The target was a tetratricopeptide repeat protein from Alphaproteobacteria, or possibly one domain of it. Its binding site spanned several helices and the loops between them, mixing exposed hydrophobic side chains with polar and acidic ones. All the structures and binding effects described here were computed, and none was measured.

Target sequence: MTADLVPVQTEAPRFEDIVETYLARDYIKAGKFAESLVHEAGAIQGFLLSLIGLCRSGNARRAQQLAEIASRRLRPNDPWSADLVELAVGWQKVDALLSEELNGTAHCQILFYGAVAAVNGGDKANARDLLRQAIDLDAPCLELYLAQRESAHLESEDG

Starting binder, a 64-residue minibinder: MTDLEKRKEQLENLLKKIAEVIEAFENGDTSNPEVRDPKGNSHEEYIRAYKVLKREYEKVLKEL

Folding the sequences together gives this model.
């Protein structure tokens, strides 16, 4: 009966809605998704974008806390997703993850999430270089599109 | 070829590649390297990301 006082529904946002919110640069709204996503199985990109939303909406400490929770949960059986989470919040380095035999999506993911961590850490020069590399890979993955959008935004700030 | 024509061709080529990856997920085609993460694990939920990607590039193409 006490469960009736806490909403039962953990209405996880649709993956499409997370991406649309992120692309609209509504980082407050995107960041709010992180709480409902931190324990979810599914496409890790939704959680990654929500963490970036927290970082960009003045909630970087909360992003760090949720990243720790998610990384610990993921590491045993999904170490790739754990690596991406740690990369996005700046705990992992692009160079530590790059290897000769990455598929195109994985390579692009490293470059994009590393670039976002660089932007959030104030190193826009490094971010632009990483985004250029991601775009040049031309891998047919979500992170290619996200890199194009991020690069265009950084260019508009420089002008 | 104009800049607009180049962008349309690039987007059309990307959409063809995306469609191939979606088909590989739907058919369980493990010969396509995009259907596994770098650790060799299935990441079948990624099909959602490829479908969103397809939709976003279709929007971009429509606006050109």
């Amino acid at each position: 009966m006490t469960a009736d006082l806490v909403p039962v529904q953990t209405e996880a946002p649709r993956f499409e809605d997370i991406v649309e919110t992120y692309l609209a640069r509504d980082y407050i709204k995107a960041g709010k998704f992180a709480e409902s996503l931190v324990h979810e199985a599914g496409a890790i990109q939704g959680f990654l974008l929500s963490l970036i939303g927290l970082c960009r909406s003045g909630n970087a400490r909360r992003a760090q806390q949720l990243a720790e929770i998610a990384s610990r949960r993921l590491r045993p059986n999904d170490p790739w997703s754990a690596d991406l989470v740690e990369l996005a919040v700046g705990w992992q380095k692009v160079d530590a993850l790059l290897s000769e035999e990455l598929n195109g999506t994985a390579h692009c993911q490293i470059l994009f999430y590393g670039a976002v961590a660089a932007v959030n850490g104030g190193d826009k020069a490094n971010a632009r270089d990483l985004l250029r590399q991601a775009i040049d890979l031309d891998a047919p993955c979500l992170e290619l599109y996200l890199a194009q959008r991020e690069s265009a935004h950084l260019e508009s700030e420089d002008g | 070829m104009t800049d607009l024509e180049k962008r349309k061709e690039q987007l059309e080529n990307l959409l063809k590649k995306i469609a191939e990856v979606i088909e590989a997920f739907e058919n369980g085609d493990t010969s396509n390297p995009e259907v596994r993460d770098p650790k060799g694990n299935s990441h079948e939920e990624y099909i959602r990301a490829y479908k969103v990607l397809k939709r976003e590039y279709e929007k971009v193409l429509k606006e050109l």

The binder's first helix rested Leu14, Lys17 and Ile18 against the target's Pro140 and Leu144. A loop followed, reaching the target's Trp80 and the stretch from Leu102 to Ala106. The second helix ran from Glu45 to Tyr57 across target residues including Phe15, Leu142 and Tyr145. Each variant was built on, and compared with, the best design so far, called the reference. Mutations always refer to the binder.

Asp37Gly/Tyr50Arg left computed binding about level. In the loop, Asp37 had lain against the target's Trp80, close to the like charge of Asp78, and glycine gave up both the packing and the possible repulsion. On the second helix, Arg50 kept the tyrosine's hydrogen bond to target Thr105 and added one to the backbone of Pro140. Both side chains are long hydrogen-bond donors, which may explain why the swap was tolerated.

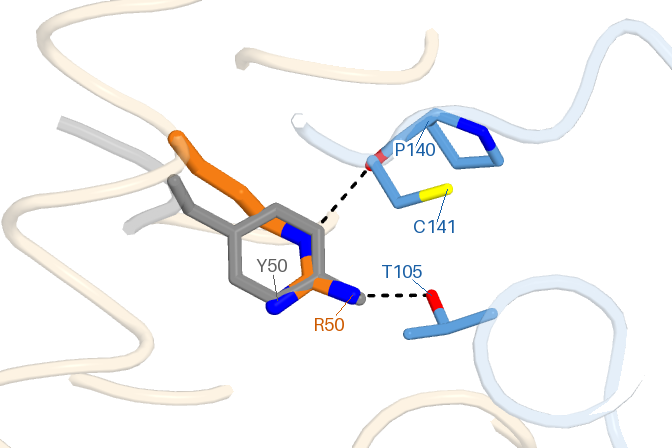
Tyr50Arg beside target Thr105, Pro140 and Cys141, with the old side chain in gray, the new one in orange and target residues in blue. Each close-up shows one of several predicted models, with close polar atoms joined by dashes; some don't hold up in repeat predictions, and the text doesn't count them.

Pro33Ile/Asp37Glu produced a large predicted loss. Pro33 had made a backbone hydrogen bond to target Asn103, but neither new residue held a steady contact. The binder shifted, and its Glu34 lost a hydrogen bond to target Thr105. Proline restricts backbone shape, so removing it may have loosened the loop, although the longer acid at position 37 could also have contributed.

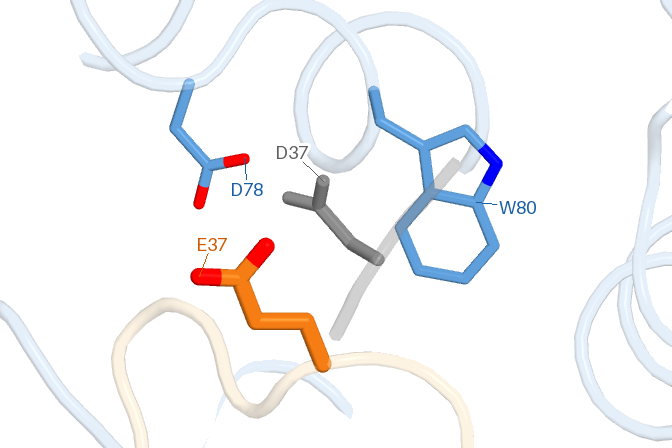
Asp37Glu with target Asp78 and Trp80.

With Lys17Gly/Ala49Val, computed binding went down sharply. Lys17 on the first helix had covered target Pro140, which glycine hardly reached. Val49 met the same target residues as the alanine, Phe15 and Leu142, while the loop lost its backbone hydrogen bonds to Asn103. Glycine and valine both favor helices less than the residues they replaced, so either could have been costly.

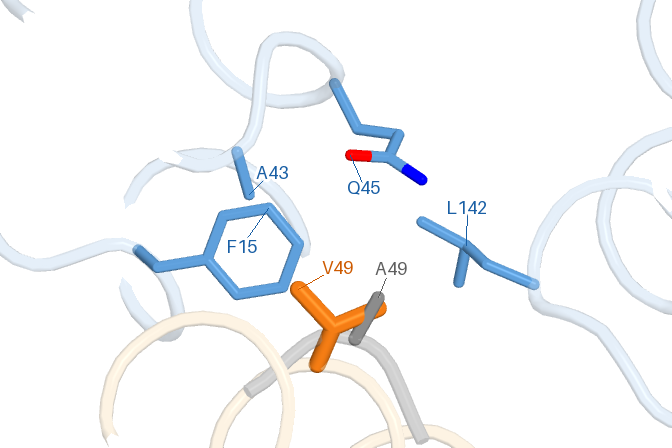
Ala49Val among target Phe15, Ala43, Gln45 and Leu142.

Asp37Gly on its own ranked about the same as the reference. Position 37 no longer engaged target Asp78 or Trp80, but the binder's Lys39 now lay against Trp80. Lost packing and relief from repulsion may have roughly cancelled. The result also suggested that Tyr50Arg had been close to neutral in the earlier pair.

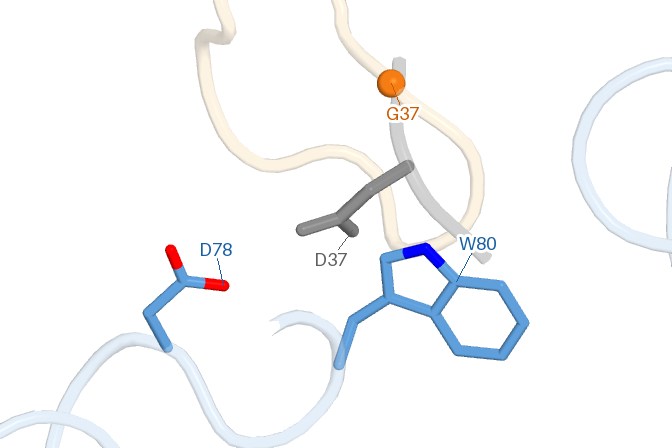
Asp37Gly near target Asp78 and Trp80.

Arg48Glu gave a predicted gain. On the second helix, Arg48 had leaned on target Phe15 and formed a salt bridge with Glu16. Glutamate kept the Phe15 contact and lost the bridge, and the one between binder Arg55 and target Glu20 disappeared too. Binder Lys39 picked up Trp80, but it had done so with Asp37Gly without benefit. The contacts therefore did not explain the gain, though they showed that this salt bridge was dispensable in the model. The variant became the reference.

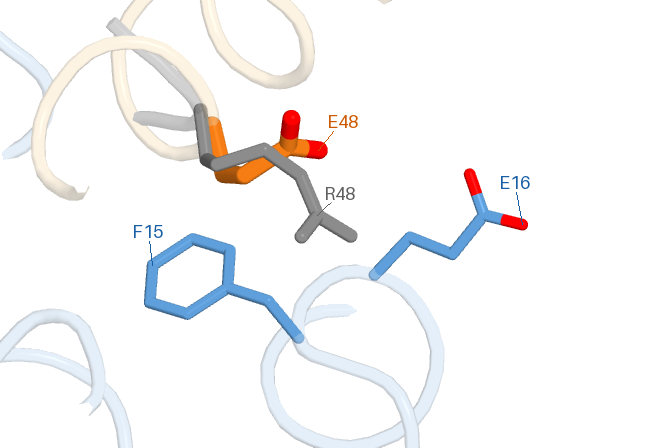
Arg48Glu next to target Phe15 and Glu16.

Asn41Leu/Glu56Met ranked far lower. Both asparagine and leucine at loop position 41 only grazed the target. Near the end of the second helix, Glu56 had packed against and hydrogen-bonded to target Tyr145, whereas methionine lay between Val19 and Tyr145. That looked a reasonable hydrophobic match, yet the binder moved and its Asp37 and Pro38 came off Trp80. Asparagine often supports turns, so a disturbed loop was one possible cause.

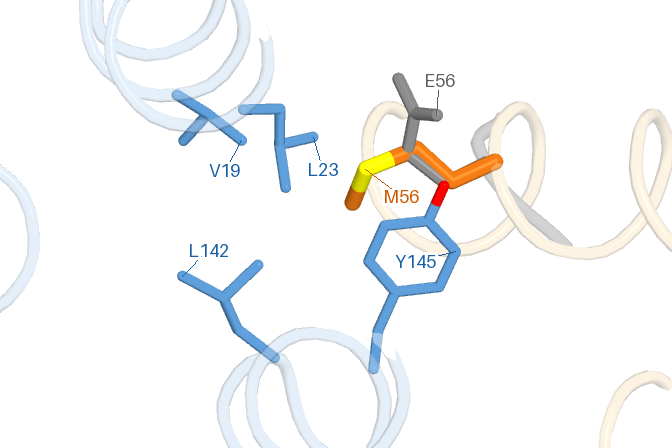
Glu56Met with target Val19, Leu23, Leu142 and Tyr145.

Computed binding also fell steeply for Asp37Asn/His43Leu. Asn37 stayed on target Trp80 without carrying a negative charge near Asp78, which would seem helpful. His43, just ahead of the second helix, had only brushed Asp78, and leucine found no stable partner. Binder Tyr46 also lost touch with target Ile44. These small changes did not account for so large a loss.

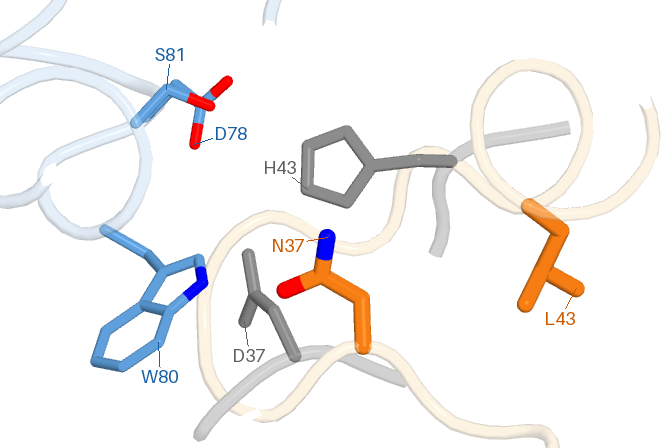
Asp37Asn and His43Leu near target Asp78, Trp80 and Ser81.

Glu34Lys/Tyr50Trp brought a large predicted loss and a different binding pose. Glu34 had accepted a hydrogen bond from target Thr105, while the oppositely charged lysine ended up against Pro140. Tyr50 sat only lightly against Thr105, Pro140 and Cys141 in the reference, and tryptophan instead settled on Cys141, Leu142 and Tyr145. Losing a polar anchor and adding a bulky ring could each have displaced the binder.

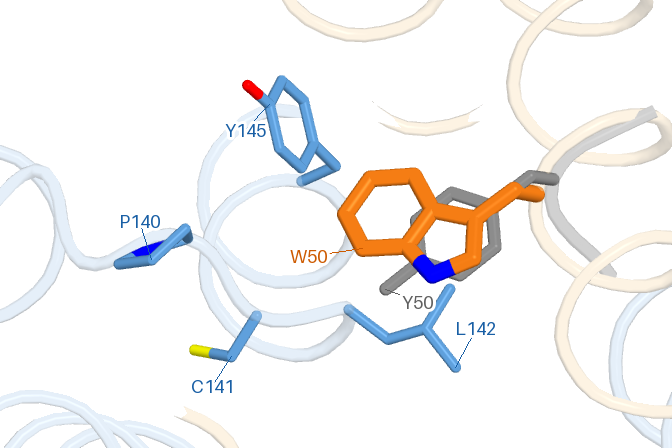
Tyr50Trp with target Pro140, Cys141, Leu142 and Tyr145, the old binder superimposed on the new pose.

Tyr46Phe/Leu53Asp ranked far below the reference, and the complex could not be modelled with confidence. Both positions lay on the second helix. Tyr46 had contacted target Ala43 and Ile44 and hydrogen-bonded to Ser81 through a hydroxyl that phenylalanine lacks. Leu53 had rested on Cys141 and Leu142, a nonpolar patch where burying a charge would probably be expensive. Without a reliable structure or separate mutations, both explanations remained tentative.

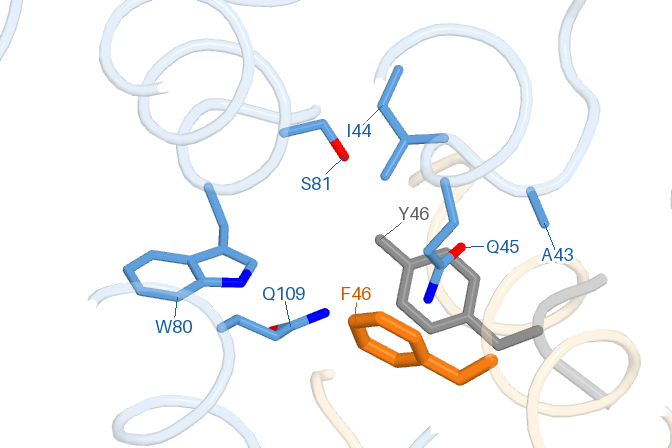
Tyr46Phe superimposed on the earlier design's pose, with target Ala43, Ile44, Gln45, Trp80, Ser81 and Gln109.

For Asp37Ala/Tyr50Phe, computed binding went down heavily. Ala37 lost the contact with target Trp80, and the binder adopted another pose, with Phe50 on Cys141, Leu142 and Tyr145, just as tryptophan had been. Since removing the side chain at 37 had been tolerated before, suspicion fell more on position 50. A polar tip there, as on tyrosine or arginine, may have helped hold the original pose.

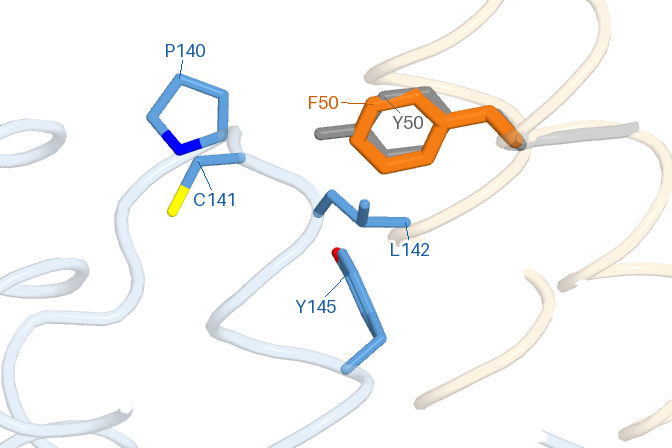
Tyr50Phe with target Pro140, Cys141, Leu142 and Tyr145, the old binder overlaid on the new pose.

Glu56Leu made little difference to computed binding. Leucine gave up the hydrogen bond to target Tyr145 but packed against both that ring and Leu23, while binder Ala49 lost contact with Leu142. The hydrophobic gain seemed to balance the losses, and the mutation was not retained at this point.

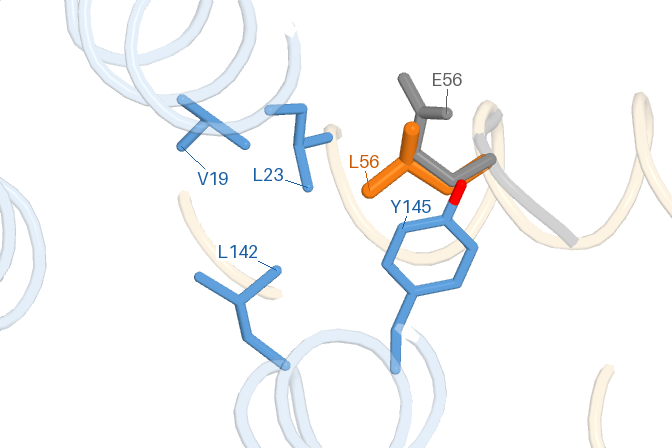
Glu56Leu among target Val19, Leu23, Leu142 and Tyr145.

Leu14Lys/Ala49Tyr ranked lower. On the first helix, Lys14 traded leucine's contact with target Pro140 for a salt bridge to Asp138, still touching Leu144. Tyr49 kept Phe15 and Leu142 and added hydrogen bonds to target Gln109, Glu143 and the Leu142 backbone. However, binder Ile18 left Pro140 and Pro33 lost its bond to Asn103. The new polar contacts may not have repaid the cost of shedding water and disrupting existing packing.

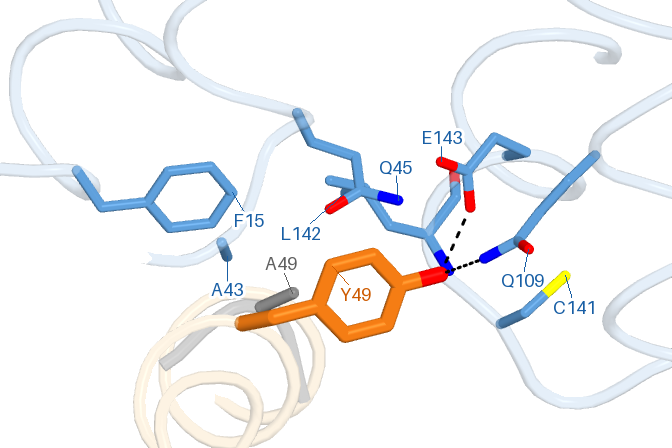
Ala49Tyr with target Phe15, Gln45, Gln109, Leu142 and Glu143.

The single mutation Pro38Met caused a large predicted loss. Pro38 had nestled among target Trp80, Leu102 and Ala106, whereas methionine merely skimmed Asn103. Neighboring Asp37 also moved from Trp80 to Asn103. Proline's compact ring stacks well on aromatic side chains and stiffens the backbone, and a flexible methionine apparently could not replace those properties.

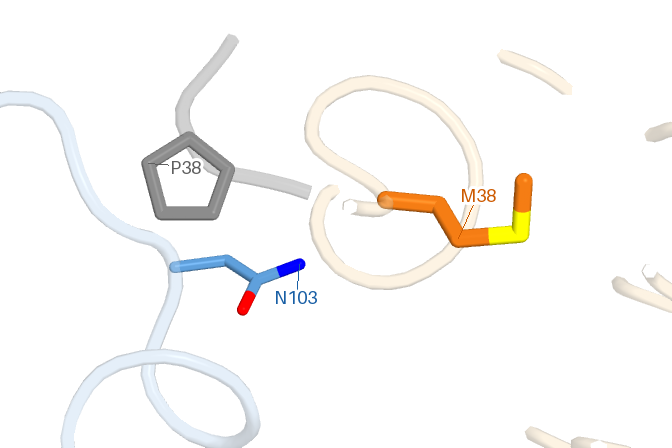
Pro38Met near target Asn103, with the old binder superimposed on the new pose.

Ile18Phe/Tyr50Lys sent computed binding far down. Phe18 extended the first helix's contact from target Pro140 to Cys141, and Lys50 hydrogen-bonded to the Pro140 backbone. The binder shifted, taking Leu14 off target Leu144 and Asp37 off Trp80. Crowding by the larger ring was plausible. Lysine, unlike arginine, also made no bond to Thr105, so a polar tip at 50 was no guarantee of keeping the pose.

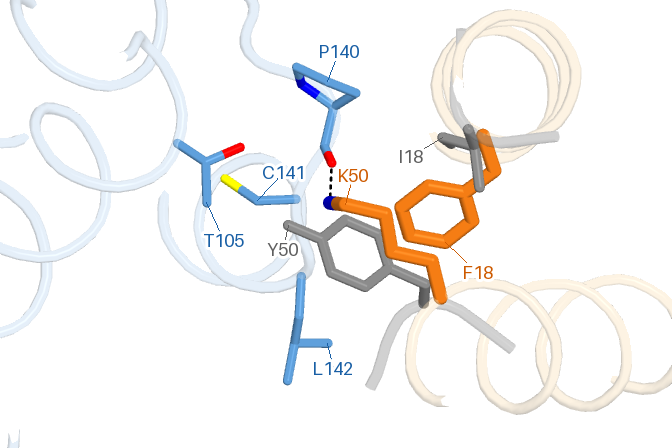
Ile18Phe and Tyr50Lys around target Thr105, Pro140, Cys141 and Leu142.

With Leu53Ala/Glu56Leu, computed binding went up. Ala53 kept target Leu142 but no longer reached Cys141, and Leu56 again lay on Leu23 and Tyr145. In the loop, Glu34 gained hydrogen bonds to the backbone of target Gly104 and Thr105, and Arg36 regained a backbone bond to Asn103. Because Glu56Leu alone had been neutral, the gain pointed to Ala53, by itself or in partnership with Leu56. The smaller side chain may have let the binder seat better. This variant became the reference.

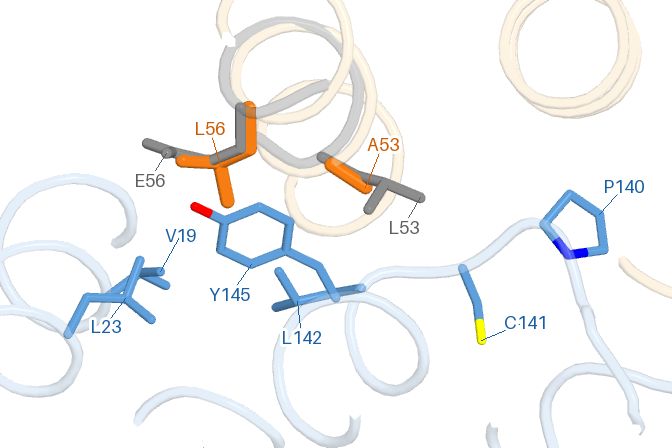
Leu53Ala and Glu56Leu with target Val19, Leu23, Cys141, Leu142 and Tyr145.

Glu45Asp/Ala53Leu resulted in a predicted loss. At the start of the second helix, the shorter Asp45 hydrogen-bonded to the backbone of target Gly42 but lost Ala43. Leu53 recovered Cys141, while binder Tyr50 stopped packing against Thr105 and Lys39 left Trp80. This fitted a preference for alanine at 53, though Asp45 may have shared the responsibility.

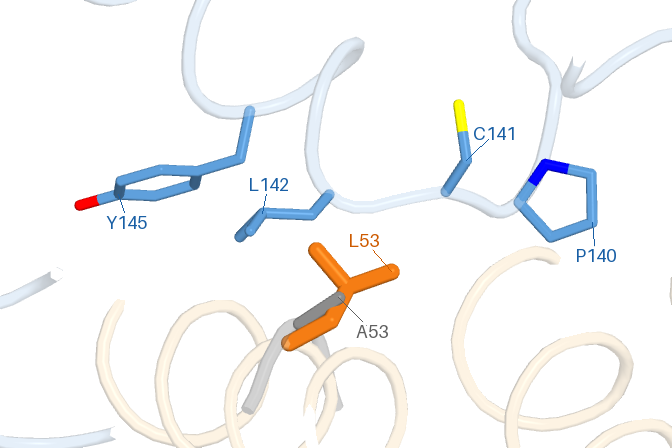
Ala53Leu with target Pro140, Cys141, Leu142 and Tyr145.

The best design overall carried Arg48Glu/Leu53Ala/Glu56Leu. It ranked far higher in predicted binding than the starting binder, and its interface was modelled with confidence.

Final sequence: MTDLEKRKEQLENLLKKIAEVIEAFENGDTSNPEVRDPKGNSHEEYIEAYKVAKRLYEKVLKEL

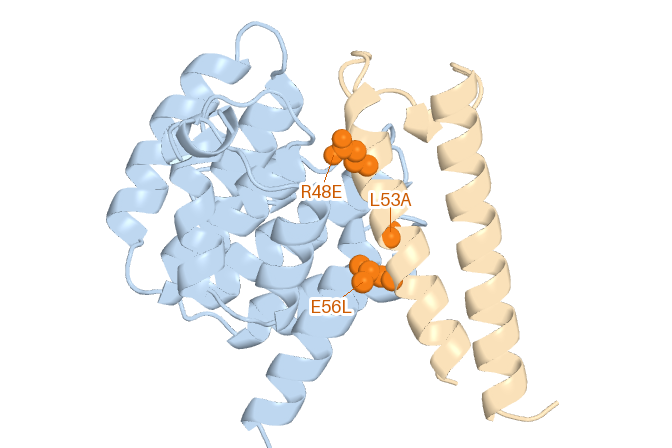
The final complex, with the target in pale blue, the binder in pale orange and the mutated side chains as orange spheres.

For this target, the predictions favored a binder loop with Pro38 against target Trp80, Leu102 and Ala106, the clearest requirement from any single mutation. The best design also kept Pro33 and Glu34 hydrogen-bonded along target Asn103 to Thr105, and Leu14, Lys17 and Ile18 over Pro140 and Leu144. Position 37 tolerated glycine.

On the second helix, the predictions favored small side chains at 49 and 53 against target Leu142, with Leu56 on Leu23 and Tyr145, and glutamate over arginine at 48 beside Phe15. Tyrosines at 46, 50 and 57 combined packing with hydrogen bonds to target Gln109, Thr105 and Gln148, respectively. Replacing Pro38 was the plainest thing to avoid. Evidence from paired mutations also argued against a charge at 53, extra bulk at 18 or 49, phenylalanine or tryptophan at 50, and leucine at 41 or 43.